Engineer: The target is a bacterial thioredoxin: MATLAQLLAGDQPVLVDFSAEWCGPCQMLAPVLKEIAREFSGRLTVITIDVDNPKNQTFAASQGVRSVPTLVLFHRGTPVWRATGYRPAAQLSRELRQQLSAIEHVAQE
The starting minibinder is: DEEELREEIIKAGKEFSNYIRKRFGGDSEAEKFENLIRFALYFDPKEMLEILESAREKVVKRIGNDEVFEEKYKRFKELLERLAKQ

Folding the sequences together gives this model.
Amino acid sequence: MATLAQLLAGDQPVLVDFSAEWCGPCQMLAPVLKEIAREFSGRLTVITIDVDNPKNQTFAASQGVRSVPTLVLFHRGTPVWRATGYRPAAQLSRELRQQLSAIEHVAQE
Amino acid sequence: DEEELREEIIKAGKEFSNYIRKRFGGDSEAEKFENLIRFALYFDPKEMLEILESAREKVVKRIGNDEVFEEKYKRFKELLERLAKQ
Repeated sequence: MATLAQLLAGDQPVLVDFSAEWCGPCQMLAPVLKEIAREFSGRLTVITIDVDNPKNQTFAASQGVRSVPTLVLFHRGTPVWRATGYRPAAQLSRELRQQLSAIEHVAQE
Repeated sequence: DEEELREEIIKAGKEFSNYIRKRFGGDSEAEKFENLIRFALYFDPKEMLEILESAREKVVKRIGNDEVFEEKYKRFKELLERLAKQ
């Protein structure tokens, strides 16, 4: 099975949701992220990580995560976009389409 | 100490990455392996050792034996093993 490190290292972009169980807005974002994962199947991998889990704390800190929810889009291990806070699916979909298009343009040049 | 060990790992990883990029740039498995080196210190070192060994096997399968690659891998692995014992 692919680990987060392996997914981040790969070619397919990864959207990481930094989340916590106590976080109401994170709970509201969960169904949005399910819709995003479905919409972008084959183009994007969506992963939620719990910032309170000790195994994730070093990674979260390395990415400058200071609040939840925080979304970070990675391409080939490099963060290329981030946002904090809840957003509805239509807004997140627009934001991600813009980012994925930009990634695909650079890859063809 | 551990801080010095971590800085040594960063230095060794940077040198290894530079070698991979210069020698095998463009190969997809080599690029994935290079990315894993960059993330090695952000995750559990015991887990990363297993991941890196699996990734190394894929690189060797595609590019064959390379003495410098294997020496740099051995060095990086030894440093991570020391970190895992902390």

Analyst: All structures, and all verdicts on whether binding rises, falls or holds, are computed rather than measured.

Engineer: Binder Arg38 hydrogen-bonds to the backbone of target Gly77. Is R38L worth synthesizing for tighter binding?

Analyst: No, it is predicted to bind worse. No reliable pose emerges, perhaps because leucine offers neither arginine's hydrogen bond nor its charge.

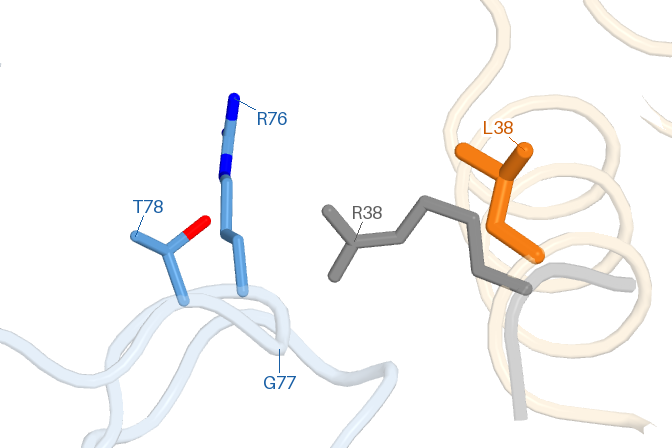
R38L near target Arg76, Gly77 and Thr78, with the old side chain gray, the new one orange and target residues blue. Dashes in these pictures mark polar contacts in a single prediction; a bond that most other predictions lack is treated as absent in the text.

Engineer: Binder Phe39 touches target Leu8 and Gly77, Phe43 touches target Leu4, Ala5 and Phe59, and Glu47 touches target Thr3. Is combining F39L, F43I and E47L bad news?

Analyst: Yes, predicted binding falls. The mutant's placement is uncertain, and no single mutation can be blamed.

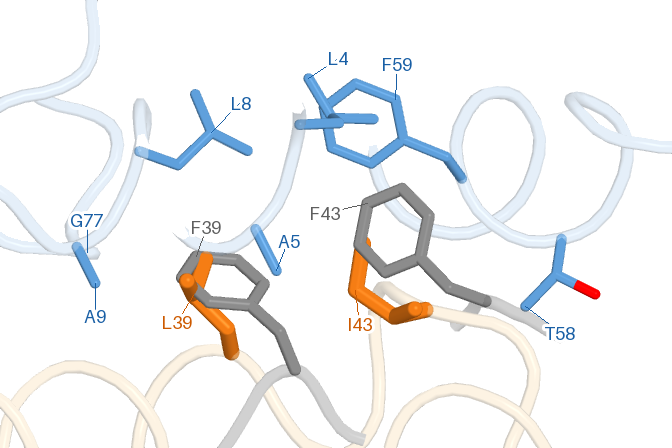
F39L and F43I near target Leu4, Leu8 and Phe59.

Engineer: Up, down or flat: binding after F43I alone, in the loop facing target Leu4, Ala5 and Phe59?

Analyst: Far down in the prediction, with no dependable pose. Branched isoleucine probably cannot cover this hydrophobic patch as a flat ring does.

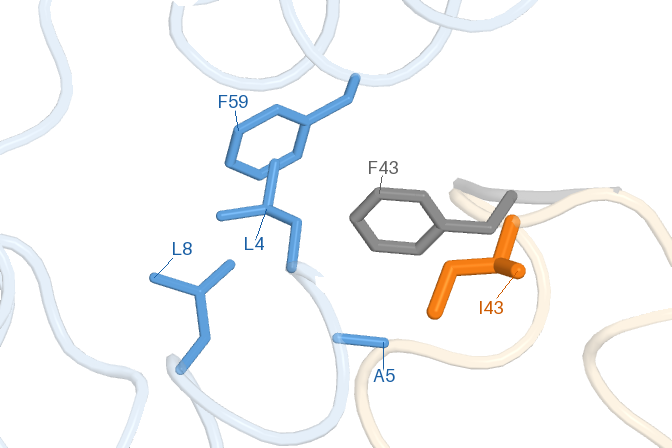
F43I laid onto the earlier pose, near target Leu4, Ala5, Leu8 and Phe59.

Engineer: Binder Asn35 rests on target Ala9. Would N35E, with F39Y and F43I at those same rings, hurt the grip?

Analyst: Yes, modelled binding weakens greatly, and the pose is unresolved. F43I could explain that alone, so the others remain hard to judge.

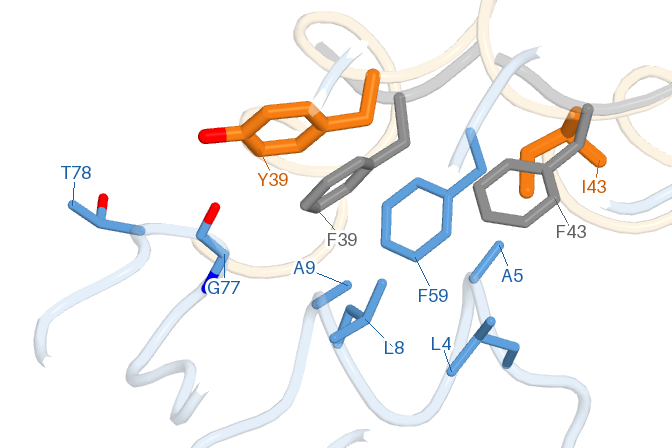
F39Y and F43I laid onto the earlier pose, near target Leu8, Phe59 and Gly77.

Engineer: Binder Glu7 has no steady contact, Glu31 forms a salt bridge with target Arg76, and Ile51 touches target Thr3 and Gln6. Do E7R, E31S and I51V undermine the starting design?

Analyst: No, they are predicted to build on it, and this mutant becomes the reference. Val51 keeps target Gln6, while Arg7 and Ser31 make no lasting contact. The contacts do not explain the gain.

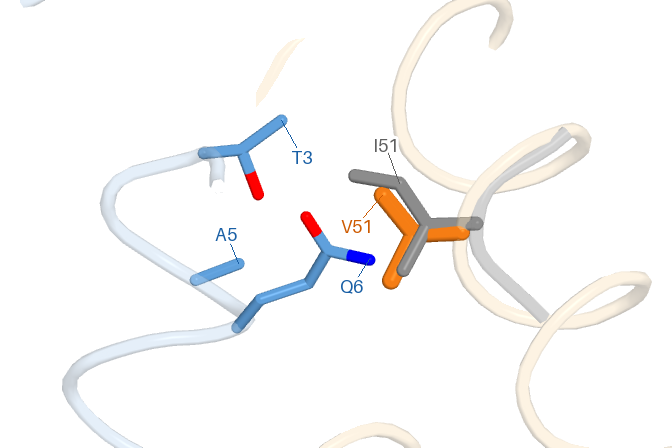
I51V near target Thr3, Ala5 and Gln6.

Engineer: Binder Glu2 has no steady contact, Lys32 touches target Gly10 and pairs with Asp11, and Leu36 covers target Ala5 and Ala9. Is a mutant with E2K, K32R and L36I worth making?

Analyst: Yes, predicted binding improves, making it the new reference. Arg32 keeps the salt bridge, hydrogen-bonds to target Ala9's backbone and lies against target Arg76 despite their like charges. Ile36 touches target Ala9, and Lys2 stays unengaged. Binder Glu29 now pairs with target Arg76, though close to negative Asp11. Binder Asn35 shifts from target Ala9 to Gly77, and binder Arg38 loses its hydrogen bond. Arg32's broad guanidinium group may help, but its effect is not isolated.

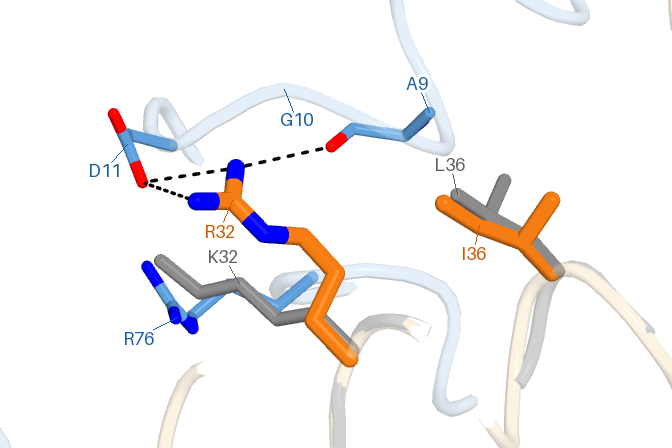
K32R and L36I near target Ala9, Asp11 and Arg76, with the old binder laid onto the new pose.

Engineer: Is R32S bad news, given that arginine's contacts with target Ala9, Asp11 and Arg76?

Analyst: Yes, very bad for predicted binding, and no clear pose remains. Serine is probably too short to span those residues, and it has no charge.

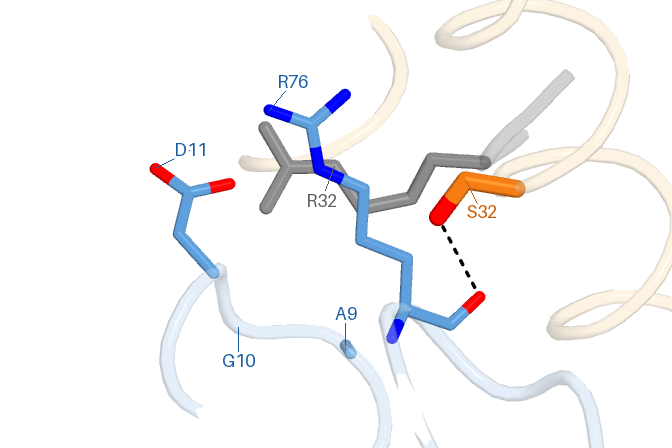
R32S near target Ala9, Gly10, Asp11 and Arg76.

Engineer: Binder Tyr42 lies on target Thr58, Phe59 and Ser62. Up, down or flat after Y42W?

Analyst: Flat, as computed, so the reference keeps tyrosine. Tryptophan holds those contacts and reaches target Gln63. Binder Arg38 regains its hydrogen bond, while binder Glu47 loses one to target Thr3. Either ring seems to suit this helix surface.

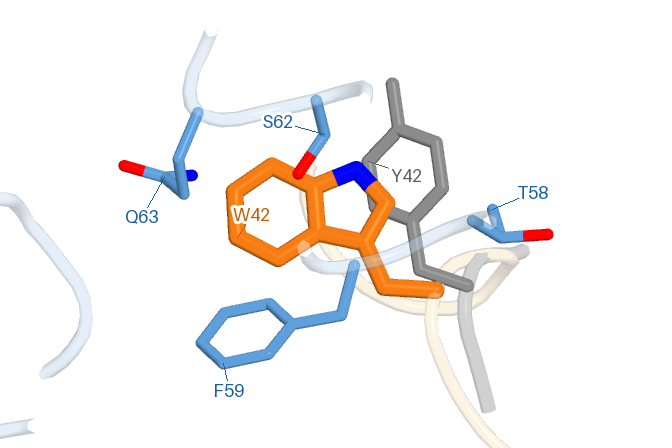
Y42W near target Thr58, Phe59, Ser62 and Gln63.

Engineer: Binder Arg32 pairs with target Asp11, Phe43 covers the hydrophobic patch, and Glu47 hydrogen-bonds to target Thr3. Would R32L, F43I and E47L hurt the grip?

Analyst: Yes, a large loss is predicted, with no trustworthy pose. Removing polar bonds probably compounds the loss of the ring.

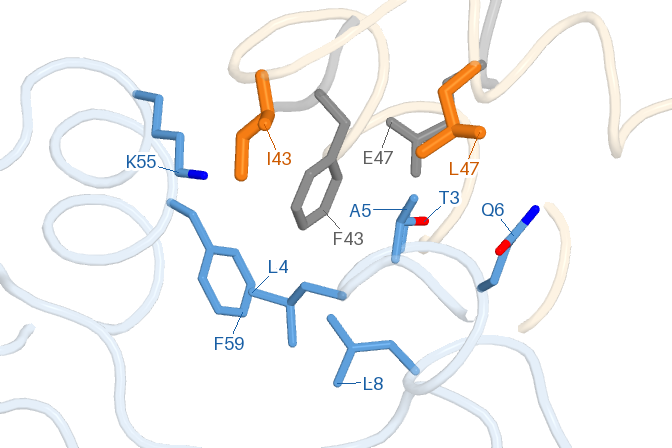
F43I and E47L laid onto the earlier pose, near target Thr3, Leu4 and Phe59.

Engineer: Binder Glu29 pairs with target Arg76 but sits near target Asp11. Does E29W undermine the reference?

Analyst: Yes, severely in the prediction. The pose is uncertain, but a bulky neutral ring cannot form the salt bridge, which may outweigh any relief from charge repulsion.

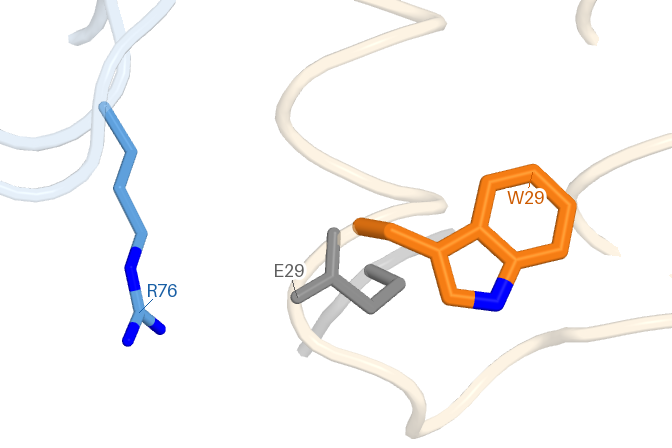
E29W near target Arg76.

Engineer: Binder Ser28 hydrogen-bonds through its backbone to target Arg76. Is S28Q worth synthesizing?

Analyst: No, it is expected to bind worse. Gln28 touches and hydrogen-bonds to target Arg76, but binder Glu29 loses its salt bridge there. Glutamine may displace a more useful partner.

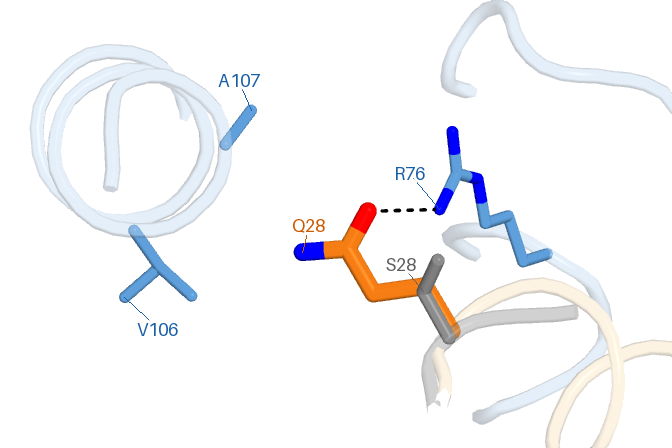
S28Q near target Arg76, Val106 and Ala107.

Engineer: Binder Met48 only grazes target Ala5, while Arg32 holds the target's Asp11 loop and Phe43 its hydrophobic patch. Are R32V, F43Y and M48A bad news together?

Analyst: Yes, computed binding drops sharply, without a settled pose. Losing arginine may be enough, so this says little about tyrosine or alanine.

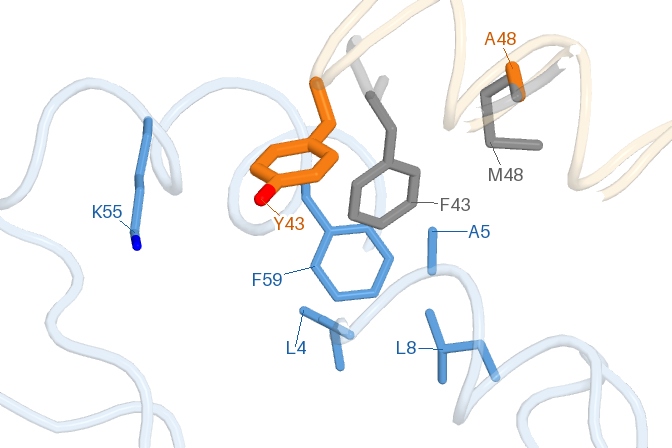
F43Y and M48A laid onto the earlier pose, near target Leu4, Ala5 and Phe59.

Engineer: Binder Arg38 now lacks a steady contact, Phe39 touches target Leu8 and Ala9, and Phe43 covers its patch. Up, down or flat after R38E, F39I and F43Q?

Analyst: Far down, by prediction, and the binder cannot be placed reliably. Polar glutamine likely suits the hydrophobic patch poorly, though the other mutations may contribute.

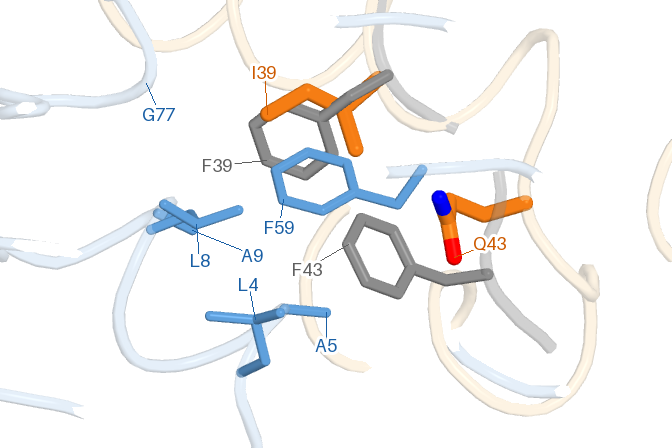
F43Q and F39I laid onto the earlier pose, near target Leu4, Leu8 and Phe59.

Engineer: Would R32Q, replacing the arginine against target Ala9, Asp11 and Arg76, hurt the grip?

Analyst: Yes, modelled binding is much weaker. Gln32 hydrogen-bonds to target Arg76 and the backbone of Ala9 and Gly10, but the salt bridge is gone, as is binder Glu47's bond to target Thr3. Hydrogen bonds apparently cannot replace the positive charge.

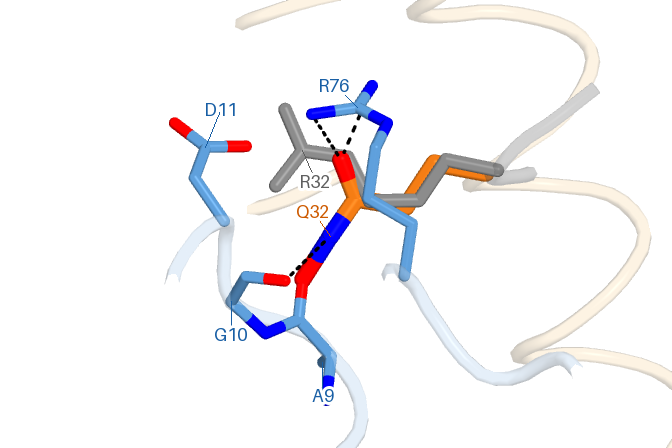
R32Q near target Ala9, Gly10, Asp11 and Arg76.

Engineer: Binder Ile36 rests on target Ala9. Does I36G undermine the reference?

Analyst: Yes, the predicted loss is large, with no convincing pose. Glycine removes the nonpolar side chain and may also loosen the binder's second helix.

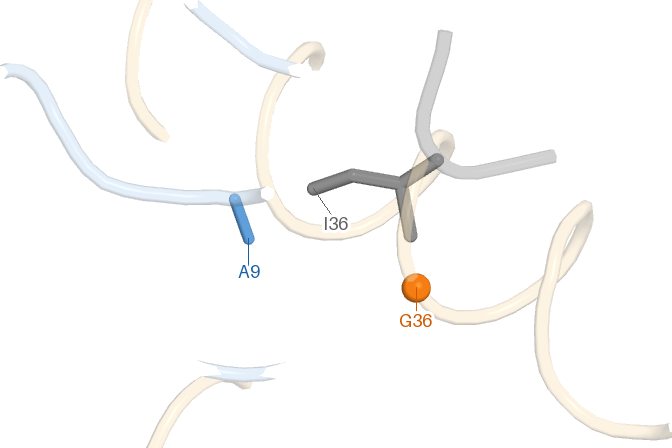
I36G near target Ala9.

Engineer: Binder Ser28 bonds to target Arg76, Arg38 has no steady partner, and Glu47 contacts target Thr3 and Ala5. Is a mutant with S28N, R38E and E47D worth making?

Analyst: No, it is predicted to bind far worse. Asn28 keeps the backbone bond and Glu38 stays unengaged, but Asp47 loses contact. Aspartate may be too short, though the charge reversal at binder position 38 could also matter.

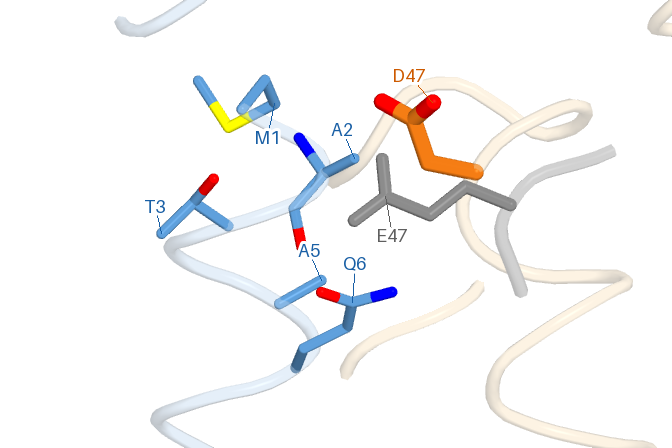
E47D near target Thr3, Ala5 and Gln6.

Engineer: Are R32L, R38Q and E47H bad news, replacing the binder's unengaged Arg38 and its partners for target Asp11 and Thr3?

Analyst: Yes, predicted binding falls steeply, and the pose is unclear. That fits the other mutants lacking a positive charge at binder position 32, without isolating the cause.

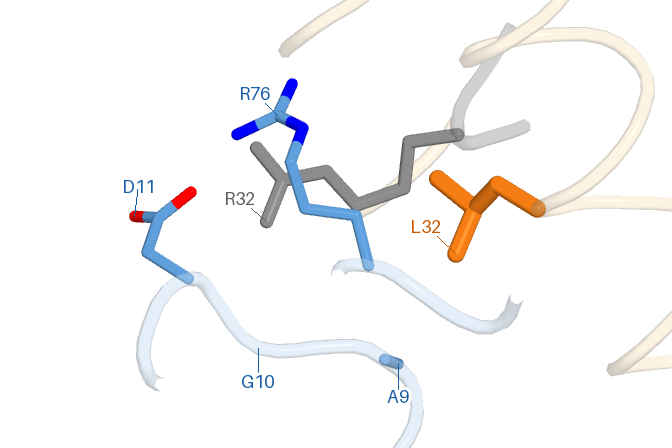
R32L laid onto the earlier pose, near target Ala9, Asp11 and Arg76.

Engineer: Binder Ala55, in the third helix, has no steady target contact. Up, down or flat after A55L?

Analyst: Up, as computed, and this becomes the reference. Leu55 only brushes target Ala9. However, binder Arg32 gains a bond to target Gly10's backbone, Ile36 reaches target Leu8, Phe39 reaches target Phe59, and Glu29 no longer sits near target Asp11. The larger side chain may help by settling its neighbours.

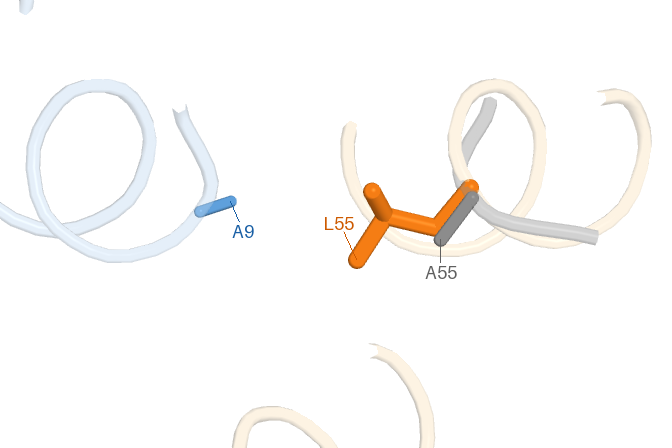
A55L near target Ala9.

Engineer: Binder Phe39 now lies against target Leu8, Phe59 and Gly77. Would F39L alone hurt the grip?

Analyst: No, it is predicted to improve it, and the mutation is kept. Leu39 lightly touches those residues and target Gln63. Binder Asn35 trades a hydrogen bond to target Thr78 for packing, and binder Ile36 leaves target Leu8. These lighter contacts do not explain the gain. The earlier loss involving F39L may have come from F43I, though the background differed.

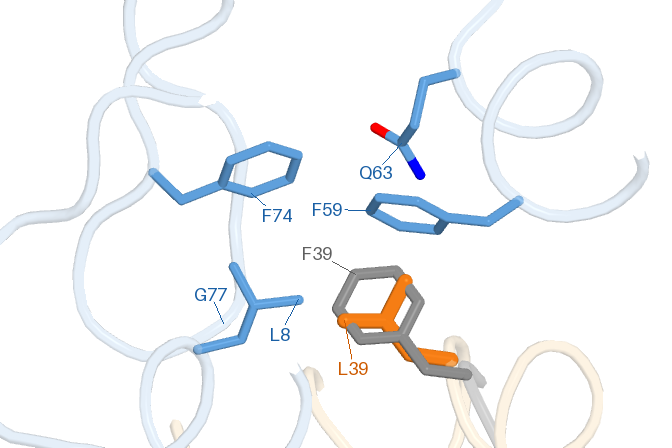
F39L near target Leu8, Phe59, Gln63 and Gly77.

Engineer: Which design is best overall?

Analyst: The one carrying E2K, E7R, E31S, K32R, L36I, F39L, I51V and A55L, predicted to bind far better than the start, with a confidently modelled interface: DKEELRREIIKAGKEFSNYIRKRFGGDSEASRFENIIRLALYFDPKEMLEVLESLREKVVKRIGNDEVFEEKYKRFKELLERLAKQ

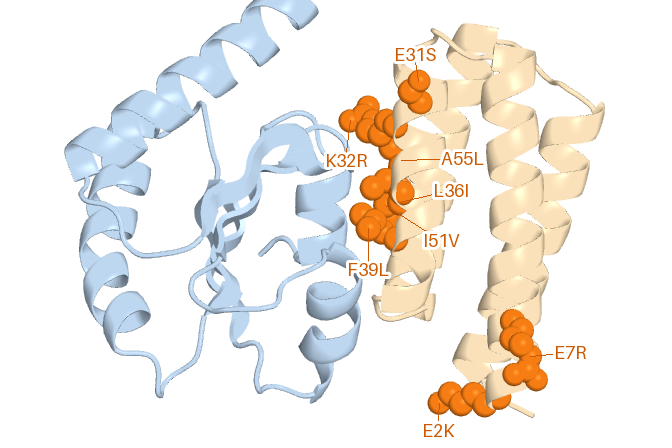
The final complex, with the target pale blue, the binder pale orange and side chains that differ from the start as orange spheres.

Engineer: What does this target want from a binder?

Analyst: The predictions favor a hydrophobic anchor alongside paired charges. Binder Phe43 covers target Leu4, Ala5, Leu8 and Phe59, supported by tyrosine or tryptophan at binder position 42 and by Ile36 on target Ala9. Binder Arg32 engages target Asp11 and the nearby backbone, Glu29 pairs with target Arg76, and Glu47 reaches target Thr3. Leucine is favored at binder positions 39 and 55 despite light contact.

On the binder, the predictions argue against isoleucine at 43, neutral residues at 32, glycine at 36, tryptophan at 29, glutamine at 28 and leucine at 38. Shortening Glu47 also looks risky, although no mutant isolates that change.